# Designing a minibinder against a thioredoxin-dependent peroxiredoxin

The binder covers a surface of thioredoxin-dependent peroxiredoxin where the start of a helix meets several loops and strands, mixing positive charges with exposed hydrophobic side chains. All structures and binding effects here are computed, and none has been measured.

The target sequence is: MDTLEGEAAPEFTIKLEDGTVASSSSYIGKKNIVLYFYPKDDTPGCTREAEGFRDAHAEFARLDTIIVGVSGDGASSHANFRKKYQLPFELISDEDSSLSKLYGTWVEKHMFSKSYMGIERSTFLIDKHGKIRKIWRKVKVDGHVDAVLDAAKSLENETV

The 80-residue starting minibinder is: GEAEKAEKRELYAILARVIDKFERIIVHFDGSYLYVLRQSRLKRQEFITDPAYTVDEIADFNDDMSVFTDILQKKLEASQ

The two are predicted to dock like this:
């Protein structure tokens, strides 16, 4: 029972490679959005997840669906991550954690009997009306991209 | 001041423990899984020595470890 499901997705902006800024609202009526949150660039699980979305990118595109990743890393780290793994989608730099807080993905974690705040691996499927249609929290990477793709296909079956 | 010096010593002690554990954590990749190993003077070995851990669980641990150590390093740099 997720309070964000069915609600308007909190607005976010994407800095494109040409330096222009696109608002998430500019995709309303045009594209679904897969907005996924991951802990950190160029780490084993995050890389597997990004490669999975990359490998399925053409299938998402056929469903009028764009992919956008979010982490707390800076723009330089994201540029390196995208280049190293040939990622064809944009990554948002959430250095102040404001977007992660809006989506409830900024959570307390524990390591060595210490607590710290970090991004919980999550994915939000946002439809062409800007509504969150499905939420995955505490994501395990194995099988996840296929589950998201299946959900995006289900959105196409709802037209008419 | 003195409070800042005490905090710095504590941060160094935490980082030393993380580095010690991390240096004894052998990441093994043979095309099938990442294996984060194993021997520590602390009870954390219970997680590492359980062969039932999946590739995802090991990868998630390494992702979180990277975030955690980065946070500690930044705290140490800010306290200089």
């Amino acid at each position: 029972m997720d309070t964000l499901e069915g609600e308007a997705a909190p607005e976010f902006t994407i800095k494109l490679e040409d330096g222009t800024v696109a608002s998430s609202s500019s995709y309303i009526g045009k594209k679904n959005i897969v907005l996924y949150f991951y802990p950190k660039d160029d780490t084993p699980g995050c890389t597997r997840e990004a490669e999975g979305f990359r490998d399925a990118h053409a299938e998402f595109a056929r469903l009028d669906t764009i992919i956008v990743g979010v982490s707390g890393d800076g723009a330089s780290s994201h540029a390196n991550f995208r280049k190293k793994y040939q990622l064809p989608f944009e990554l948002i730099s959430d250095e102040d954690s404001s977007l992660s807080k809006l989506y409830g993905t900024w959570v307390e974690k524990h390591m060595f009997s210490k607590s710290y705040m970090g991004i919980e691996r999550s994915t939000f499927l946002i439809d062409k009306h800007g509504k969150i249609r499905k939420i995955w929290r505490k994501v395990k990477v194995d099988g996840h991209v296929d589950a998201v793709l299946d959900a995006a296909k289900s959105l196409e079956n709802e037209t008419v | 001041g003195e409070a800042e010096k005490a905090e710095k010593r504590e941060l160094y002690a935490i980082l030393a423990r993380v580095i010690d554990k991390f240096e004894r954590i052998i990441v093994h990749f043979d095309g099938s899984y990442l294996y984060v190993l194993r021997q520590s003077r602390l009870k954390r070995q219970e997680f590492i020595t359980d062969p039932a851990y999946t590739v995802d669980e090991i990868a998630d641990f390494n992702d979180d470890m990277s975030v955690f150590t980065d946070i500690l390093q930044k705290k140490l740099e800010a306290s200089q």

The binder's helix 3 makes most of the starting contacts. Its D56, D60, D63, D64 and D70 pair with target arginines and lysines, while V67, F68 and I71 gather around the target's Y116. Helix 1 reaches the target's F112 and K114. Each step makes swaps in the binder and is compared with the parent sequence, the best design so far.

## Helix 3 at the target's P44

Do A59L and D63A together favour or disfavour binding? They are predicted to disfavour it. In the parent sequence, A59 rests against the target's P44, while D63 hydrogen-bonds to the target's T43 and the backbone of G45 and C46, and forms a salt bridge with R121. The variant has no reliable pose. Alanine cannot make those polar bonds, a likely cost, though the leucine may contribute too.

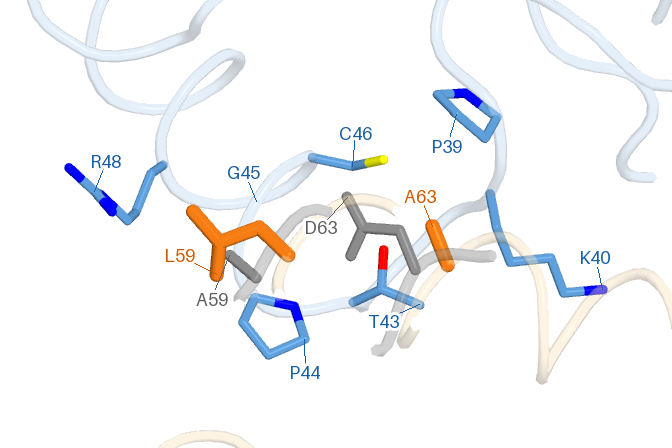
D63A and A59L near the target's T43, P44, G45 and C46, with old side chains gray, new ones orange and target residues blue. Dashes in these pictures mark polar contacts in a single prediction; the discussion ignores those that don't recur across predictions.

Does A59E make a better or a worse binder? A better one, by prediction. Glutamate keeps the contact with the target's P44, extends to G45 and forms a salt bridge with R48. Its length and charge seem to suit a site that alanine only partly uses. A59E enters the parent sequence.

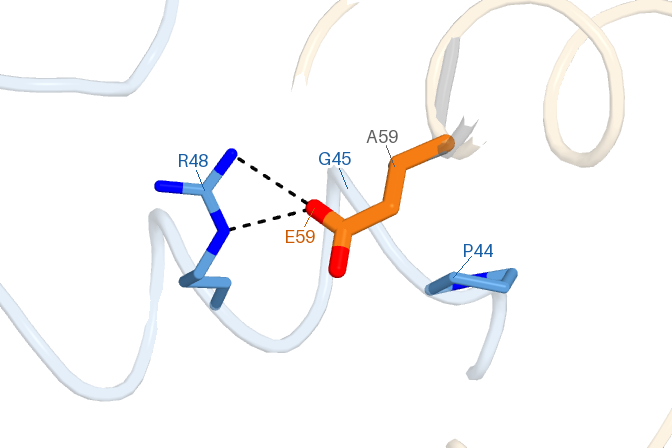
A59E beside the target's P44, G45 and R48.

## Helix 1 and the acidic face of helix 3

Which direction does binding move with E10P? Its predicted strength stays about flat. Proline gives up the salt bridge to the target's K114, and the binder's I14 also leaves that lysine. These contacts appear dispensable, but the swap gains nothing and is not kept.

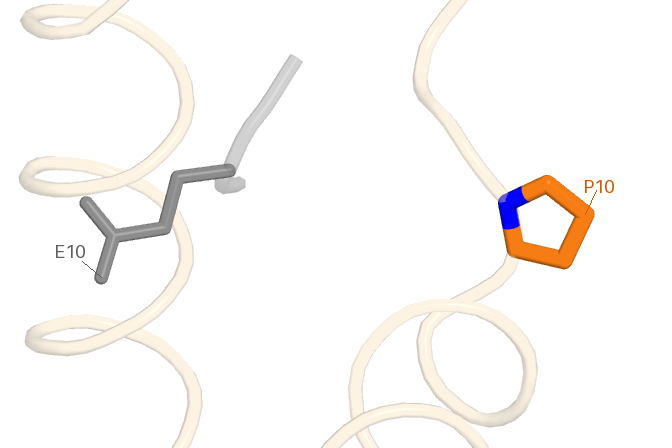
E10P, with the old binder laid onto the new pose and no target residue close enough to draw.

Are E10I, R17N and E59F tolerated together? No, predicted affinity falls sharply, and the binder cannot be placed with confidence. Previously E10 paired with the target's K114, R17 grazed F112 and E59 paired with R48. Since the E10 bridge has already proved expendable, suspicion falls on the other swaps, including the bulky ring at 59.

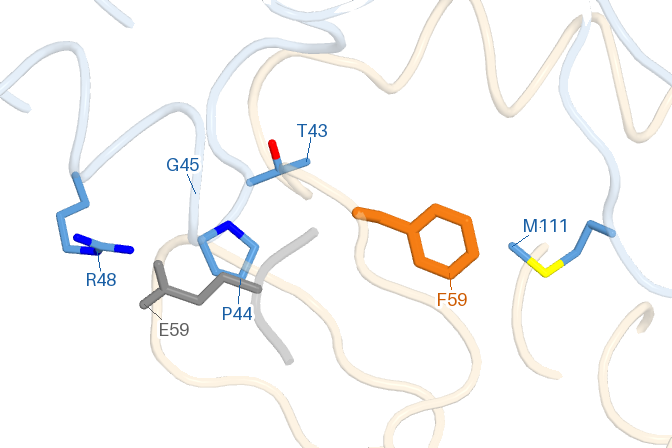
E59F laid onto the earlier pose, near the target's P44, G45 and R48.

Is it true that a variant with F29Y, D56Y and E59L binds less tightly than the parent sequence? True, far less tightly in the model, with no dependable pose. The binder's F29 had no steady contact, but D56 and E59 both paired with the target's R48, and D56 also bonded to the backbone of D142. Removing both carboxylates plausibly dismantles this end of the interface.

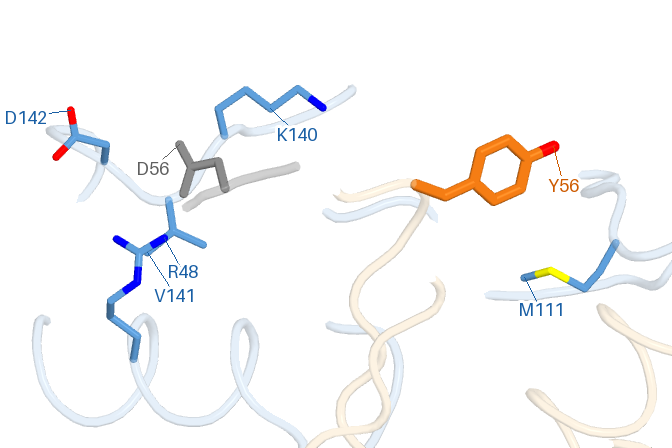
D56Y laid onto the earlier pose, near the target's R48, K140, V141 and D142.

Do V55Y and D64W favour binding or work against it? They are expected to work strongly against it, and the placement becomes uncertain. V55 only brushed the target's R48, whereas D64 formed a salt bridge with K109. Either the lost charge or crowding by the large rings could be responsible.

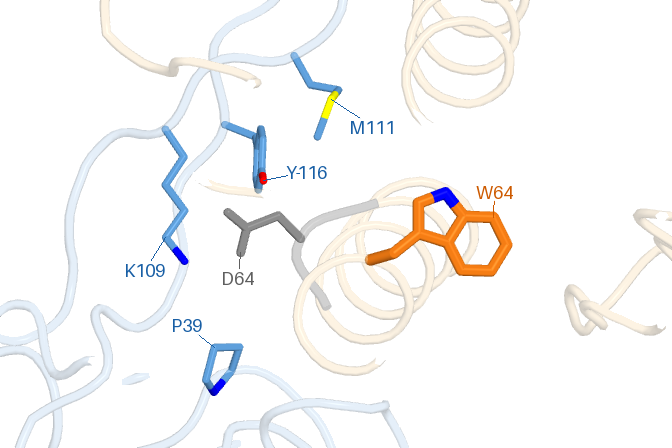
D64W laid onto the earlier pose, near the target's K109, M111 and Y116.

Would R17L with V55A give a better or a worse binder? A much worse one is predicted, again without a trustworthy pose. R17 and V55 only skimmed the target's F112 and R48, respectively, so the contacts do not explain the loss. The parent sequence still carries A59E alone.

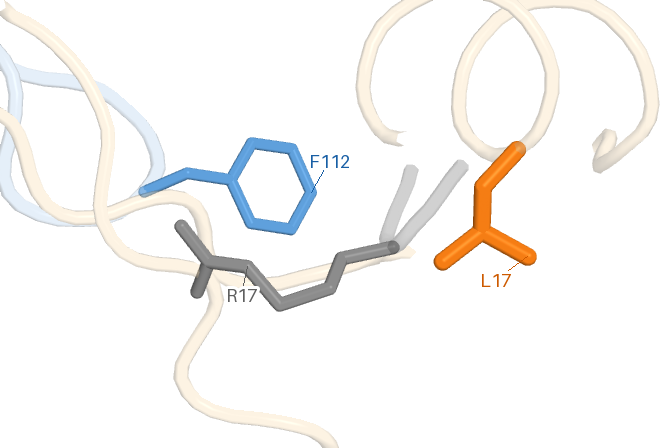
R17L laid onto the earlier pose, near the target's F112.

## Position 59 and the target's R48

Which way does binding move with E59K and S66A? Sharply upward, in the prediction. Lysine still lies against the target's P44 and G45, but puts a positive charge near R48, which should be unfavourable. S66 rested on the target's K40, while alanine only grazes K40 and T43.

The pose also shifts. The binder's L11 and I14 settle against the target's P44 and its S32 hydrogen-bonds to K114, while helix 1 gives up contacts with K114 and F112. The new hydrophobic cover over the proline may outweigh the repulsion. Neither swap can be credited alone, and both are carried forward.

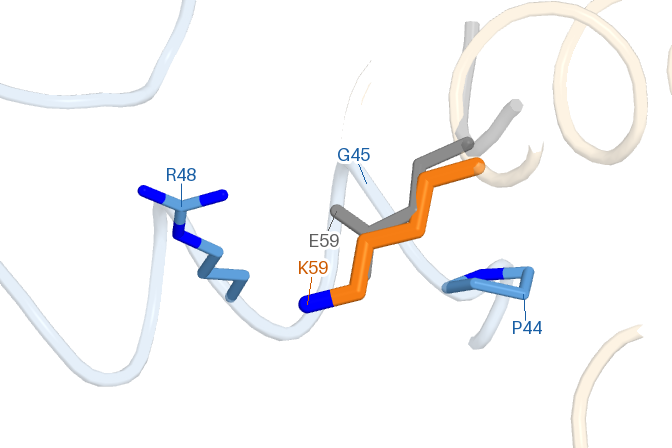
E59K beside the target's P44, G45 and R48.

Are G1S, A13G and K59E tolerated without loss of affinity? No, the computed loss is large. Positions 1 and 13 have no steady target contact before or after, and glutamate restores the bridge to the target's R48. Yet the pose shifts, with L11 and I14 leaving the target's P44 as helix 1 returns to K114 and F112. The bridge apparently cannot make up for that, and glycine may also loosen the helix.

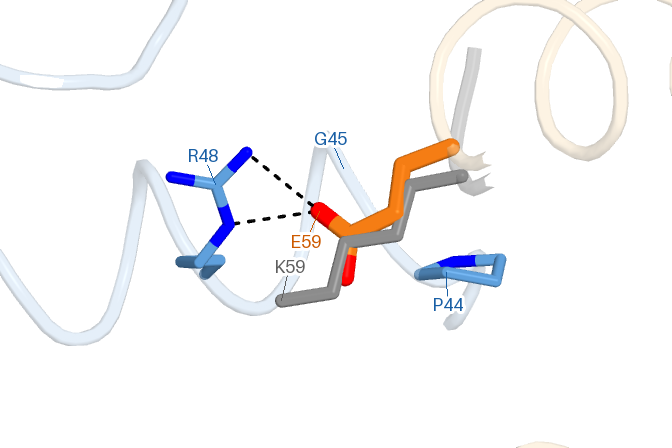
K59E with the target's P44, G45 and R48.

Is it true that A16K with K59E weakens binding? True, and greatly, according to the model. Position 16 stays clear of the target, and E59 again pairs with the target's R48. Once more L11 and I14 lose the target's P44, and S32 loses K114. The recurrence suggests that, in this parent sequence, lysine at 59 helps sustain the arrangement of helix 1.

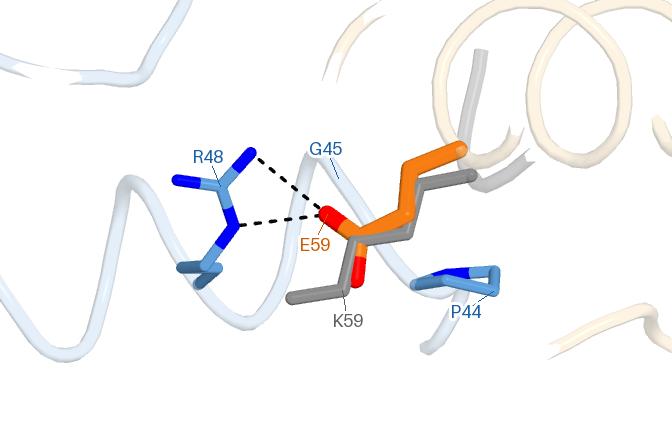
K59E next to the target's P44, G45 and R48.

## Helix 2 and the middle and end of helix 3

Does S40A favour or disfavour binding? It is predicted to do neither. Serine and alanine both make only glancing contact with the target's F112. The binder's S32 loses its hydrogen bond to the target's K114, so that bond seems to matter little. The swap is not kept.

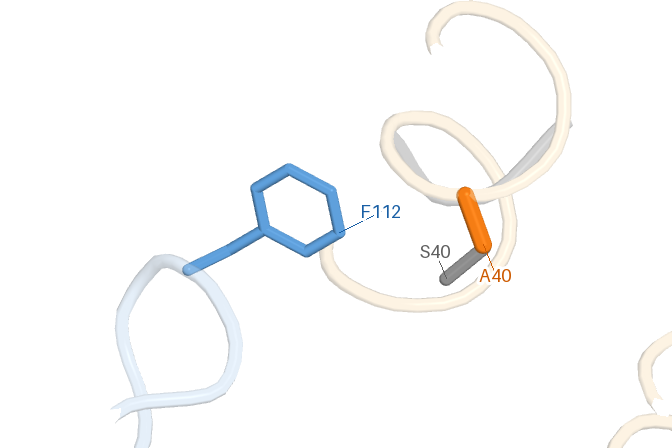
S40A near the target's F112.

Is the binder better or worse with D63S and K74E? Worse, by prediction. Serine keeps a hydrogen bond to the backbone of the target's G45 but loses aspartate's bonds to T43, C46 and R121. Position 74, which only grazed the target's G72, now pairs with K40 but sits near the like-charged D73. L11, I14 and K59 also leave the target's P44. New salt bridges, including one from K59 to the target's D142, do not appear to repay these losses.

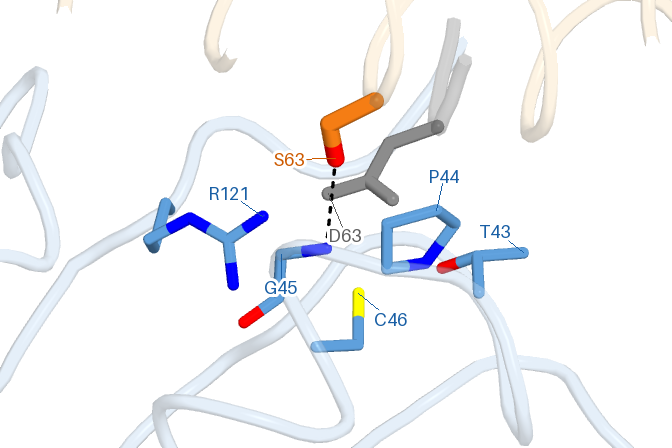
D63S among the target's T43, G45, C46 and R121.

Where does binding go with Q39H and V67F? Steeply downward in the model, which finds no convincing pose. The binder's Q39 lay against the target's F112, and V67 nestled among the target's P39, K40 and Y116. Phenylalanine may be too large for that space, although the histidine's share is unknown.

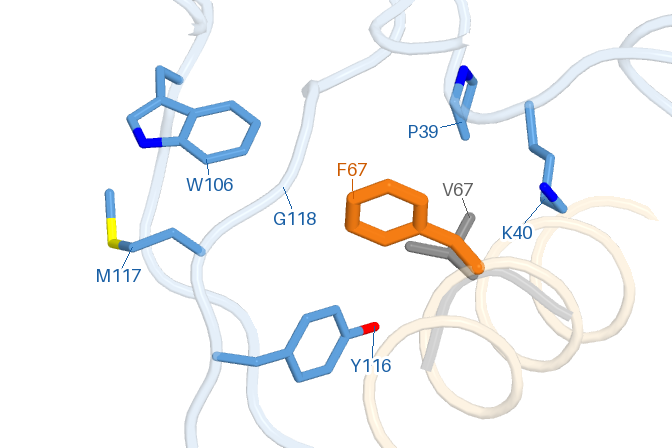
V67F laid onto the earlier pose, near the target's P39, K40 and Y116.

Can the binder take Q39K and K59E without losing affinity? No, predicted affinity drops a long way. Position 39 loses touch with the target's F112, and E59 regains R48. The pose shifts, and again L11 and I14 leave the target's P44. The parent sequence keeps K59 and A66.

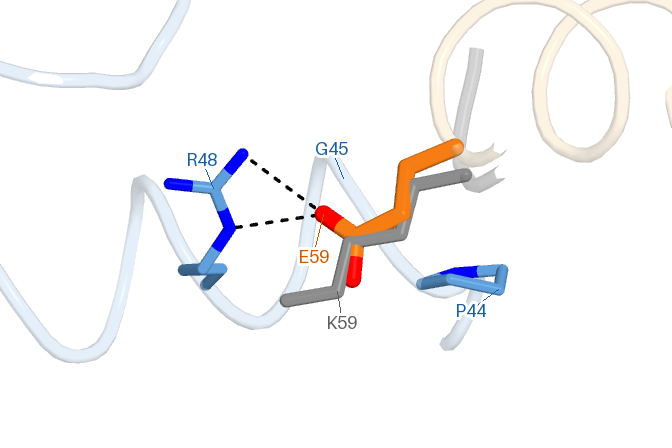
K59E against the target's P44, G45 and R48.

## The rim around the target's P44 and F112

Is it true that the variant with E7R, L34N and K59E binds less tightly? False, it is predicted to bind more tightly. E7 had no steady contact, but arginine reaches the backbone of the target's P44 and hydrogen-bonds to it, despite the nearby positive R48. Position 34 makes no steady contact as either residue. E59 pairs with the target's R48, and this time L11 and I14 stay on P44. The binder's K43 also gains the target's F112, and D56 adds contacts with K140 and the V141 backbone.

R7 may hold helix 1 in place and let glutamate add its bridge, although no variant isolates that effect. All three swaps enter the parent sequence.

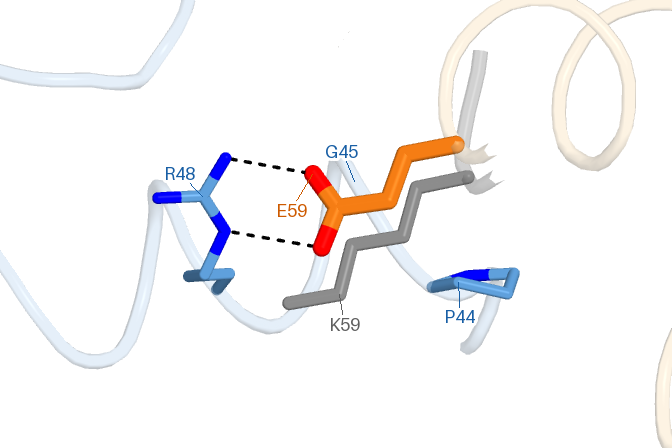
K59E alongside the target's P44, G45 and R48.

Does S40A help or hinder binding in this new setting? Neither, as computed. Both side chains just skim the target's F112, suggesting that the hydroxyl contributes little. Serine stays.

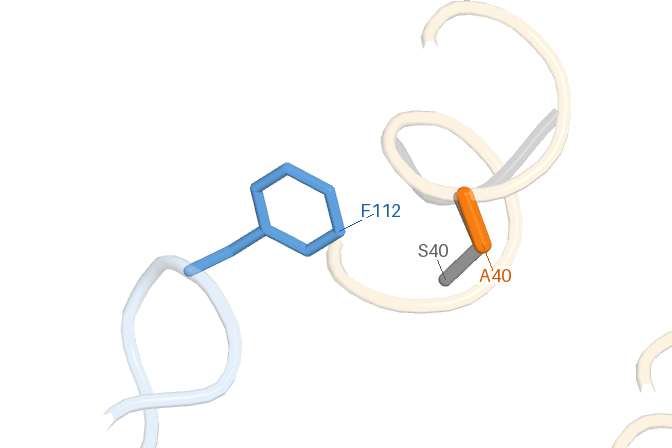
S40A beside the target's F112.

Do Q39K and S40A together make a better or a worse binder? The predicted result is comparable, and neither is kept. Lysine lies against the target's F112 as glutamine did, probably through its hydrocarbon stem, and position 40 remains marginal. Q39K is therefore not harmful in every setting.

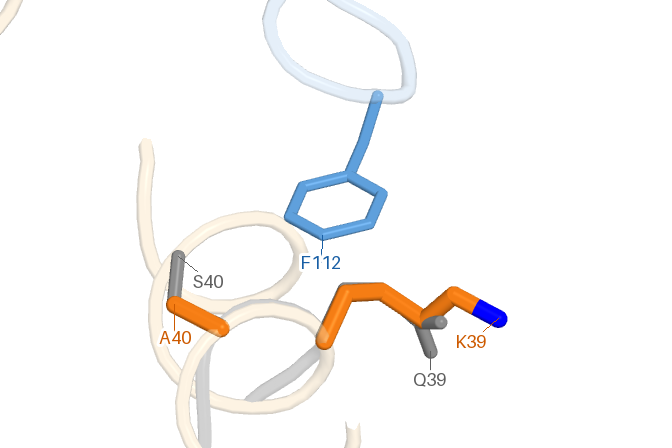
Q39K and S40A near the target's F112.

## The aspartates of helix 3

Which direction does binding take with D56Y? Far downward, by prediction. Aspartate paired with the target's R48, touched K140 and D142, and hydrogen-bonded to the backbone of V141 and D142. Tyrosine instead bonds to the backbone of the target's H110 in a shifted pose, where R7 and L11 lose P44. As a lone swap, it points to a need for a small acidic side chain here, even with the target's negative D142 close by.

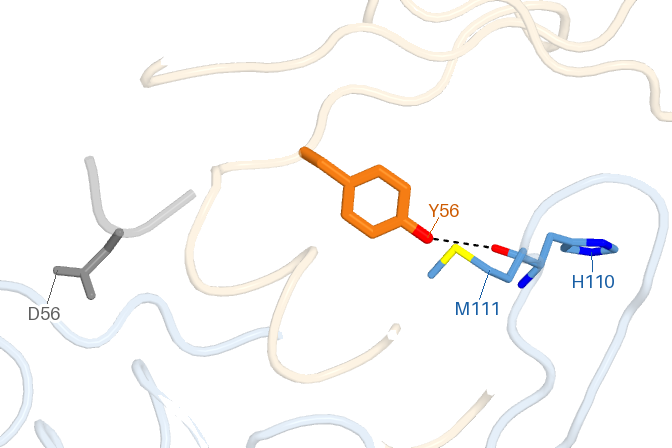
D56Y near the target's H110 and M111, with the old binder laid onto the new pose.

Are Q39N, D63S and I71V tolerated? No, much of the predicted affinity is lost. The shorter N39 and V71 no longer hold the target's F112 and Y116, respectively. S63 still hydrogen-bonds to the target's T43 but loses the G45 and C46 backbone and the R121 bridge. The pose shifts, taking R7 and I14 off the target's P44. Any of the three swaps may contribute.

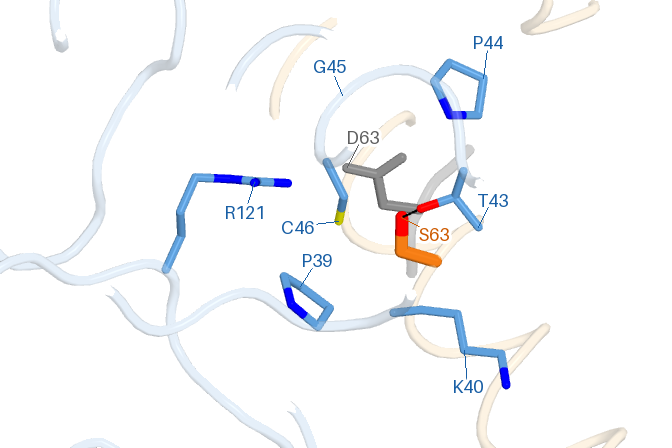
D63S near the target's T43, G45, C46 and R121.

## The whole interface

The best design differs from the start by E7R, L34N, A59E and S66A. It is predicted to bind far better, with a confidently modelled interface.

Its sequence is: GEAEKARKRELYAILARVIDKFERIIVHFDGSYNYVLRQSRLKRQEFITDPAYTVDEIEDFNDDMAVFTDILQKKLEASQ

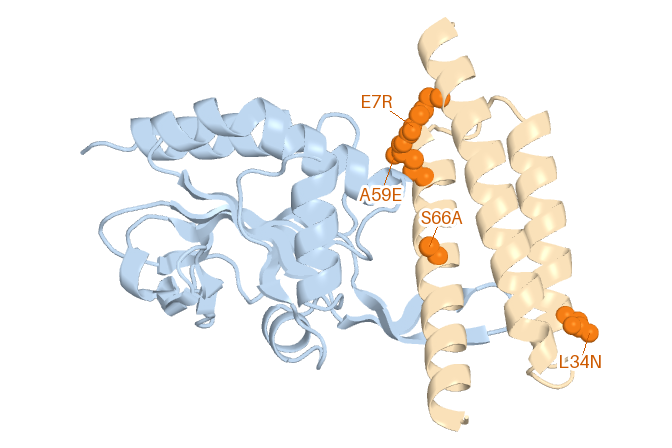
The final complex, with the target pale blue, the binder pale orange and side chains that differ from the start as orange spheres.

The predictions favour an acidic face on helix 3. The binder's D56 engages the target's R48 and the backbone of V141 and D142, while D63 meets T43, R121 and the backbone of G45 and C46. Every variant replacing either aspartate fares worse, though only D56Y is tried alone. D60, D64 and D70 add bridges to the target's R121 and K140, K109, and K40, respectively.

They also favour hydrophobic cover, with the binder's L11 and I14 over the target's P44, and F61, M65, V67, F68 and I71 across M111, F112 and Y116. Position 39 accepts glutamine or lysine when it stays against the target's F112, while positions 10 and 40 are tolerant of the swaps tried. Position 59 suits a long, charged side chain whose preferred sign depends on context: lysine in the design with A66, and glutamate once R7 and N34 join it.

The predictions argue against tyrosine at 56 and, less certainly, against large rings at 59, 64 and 67. They also argue against gaining a salt bridge at the price of pulling helix 1 off the target's P44.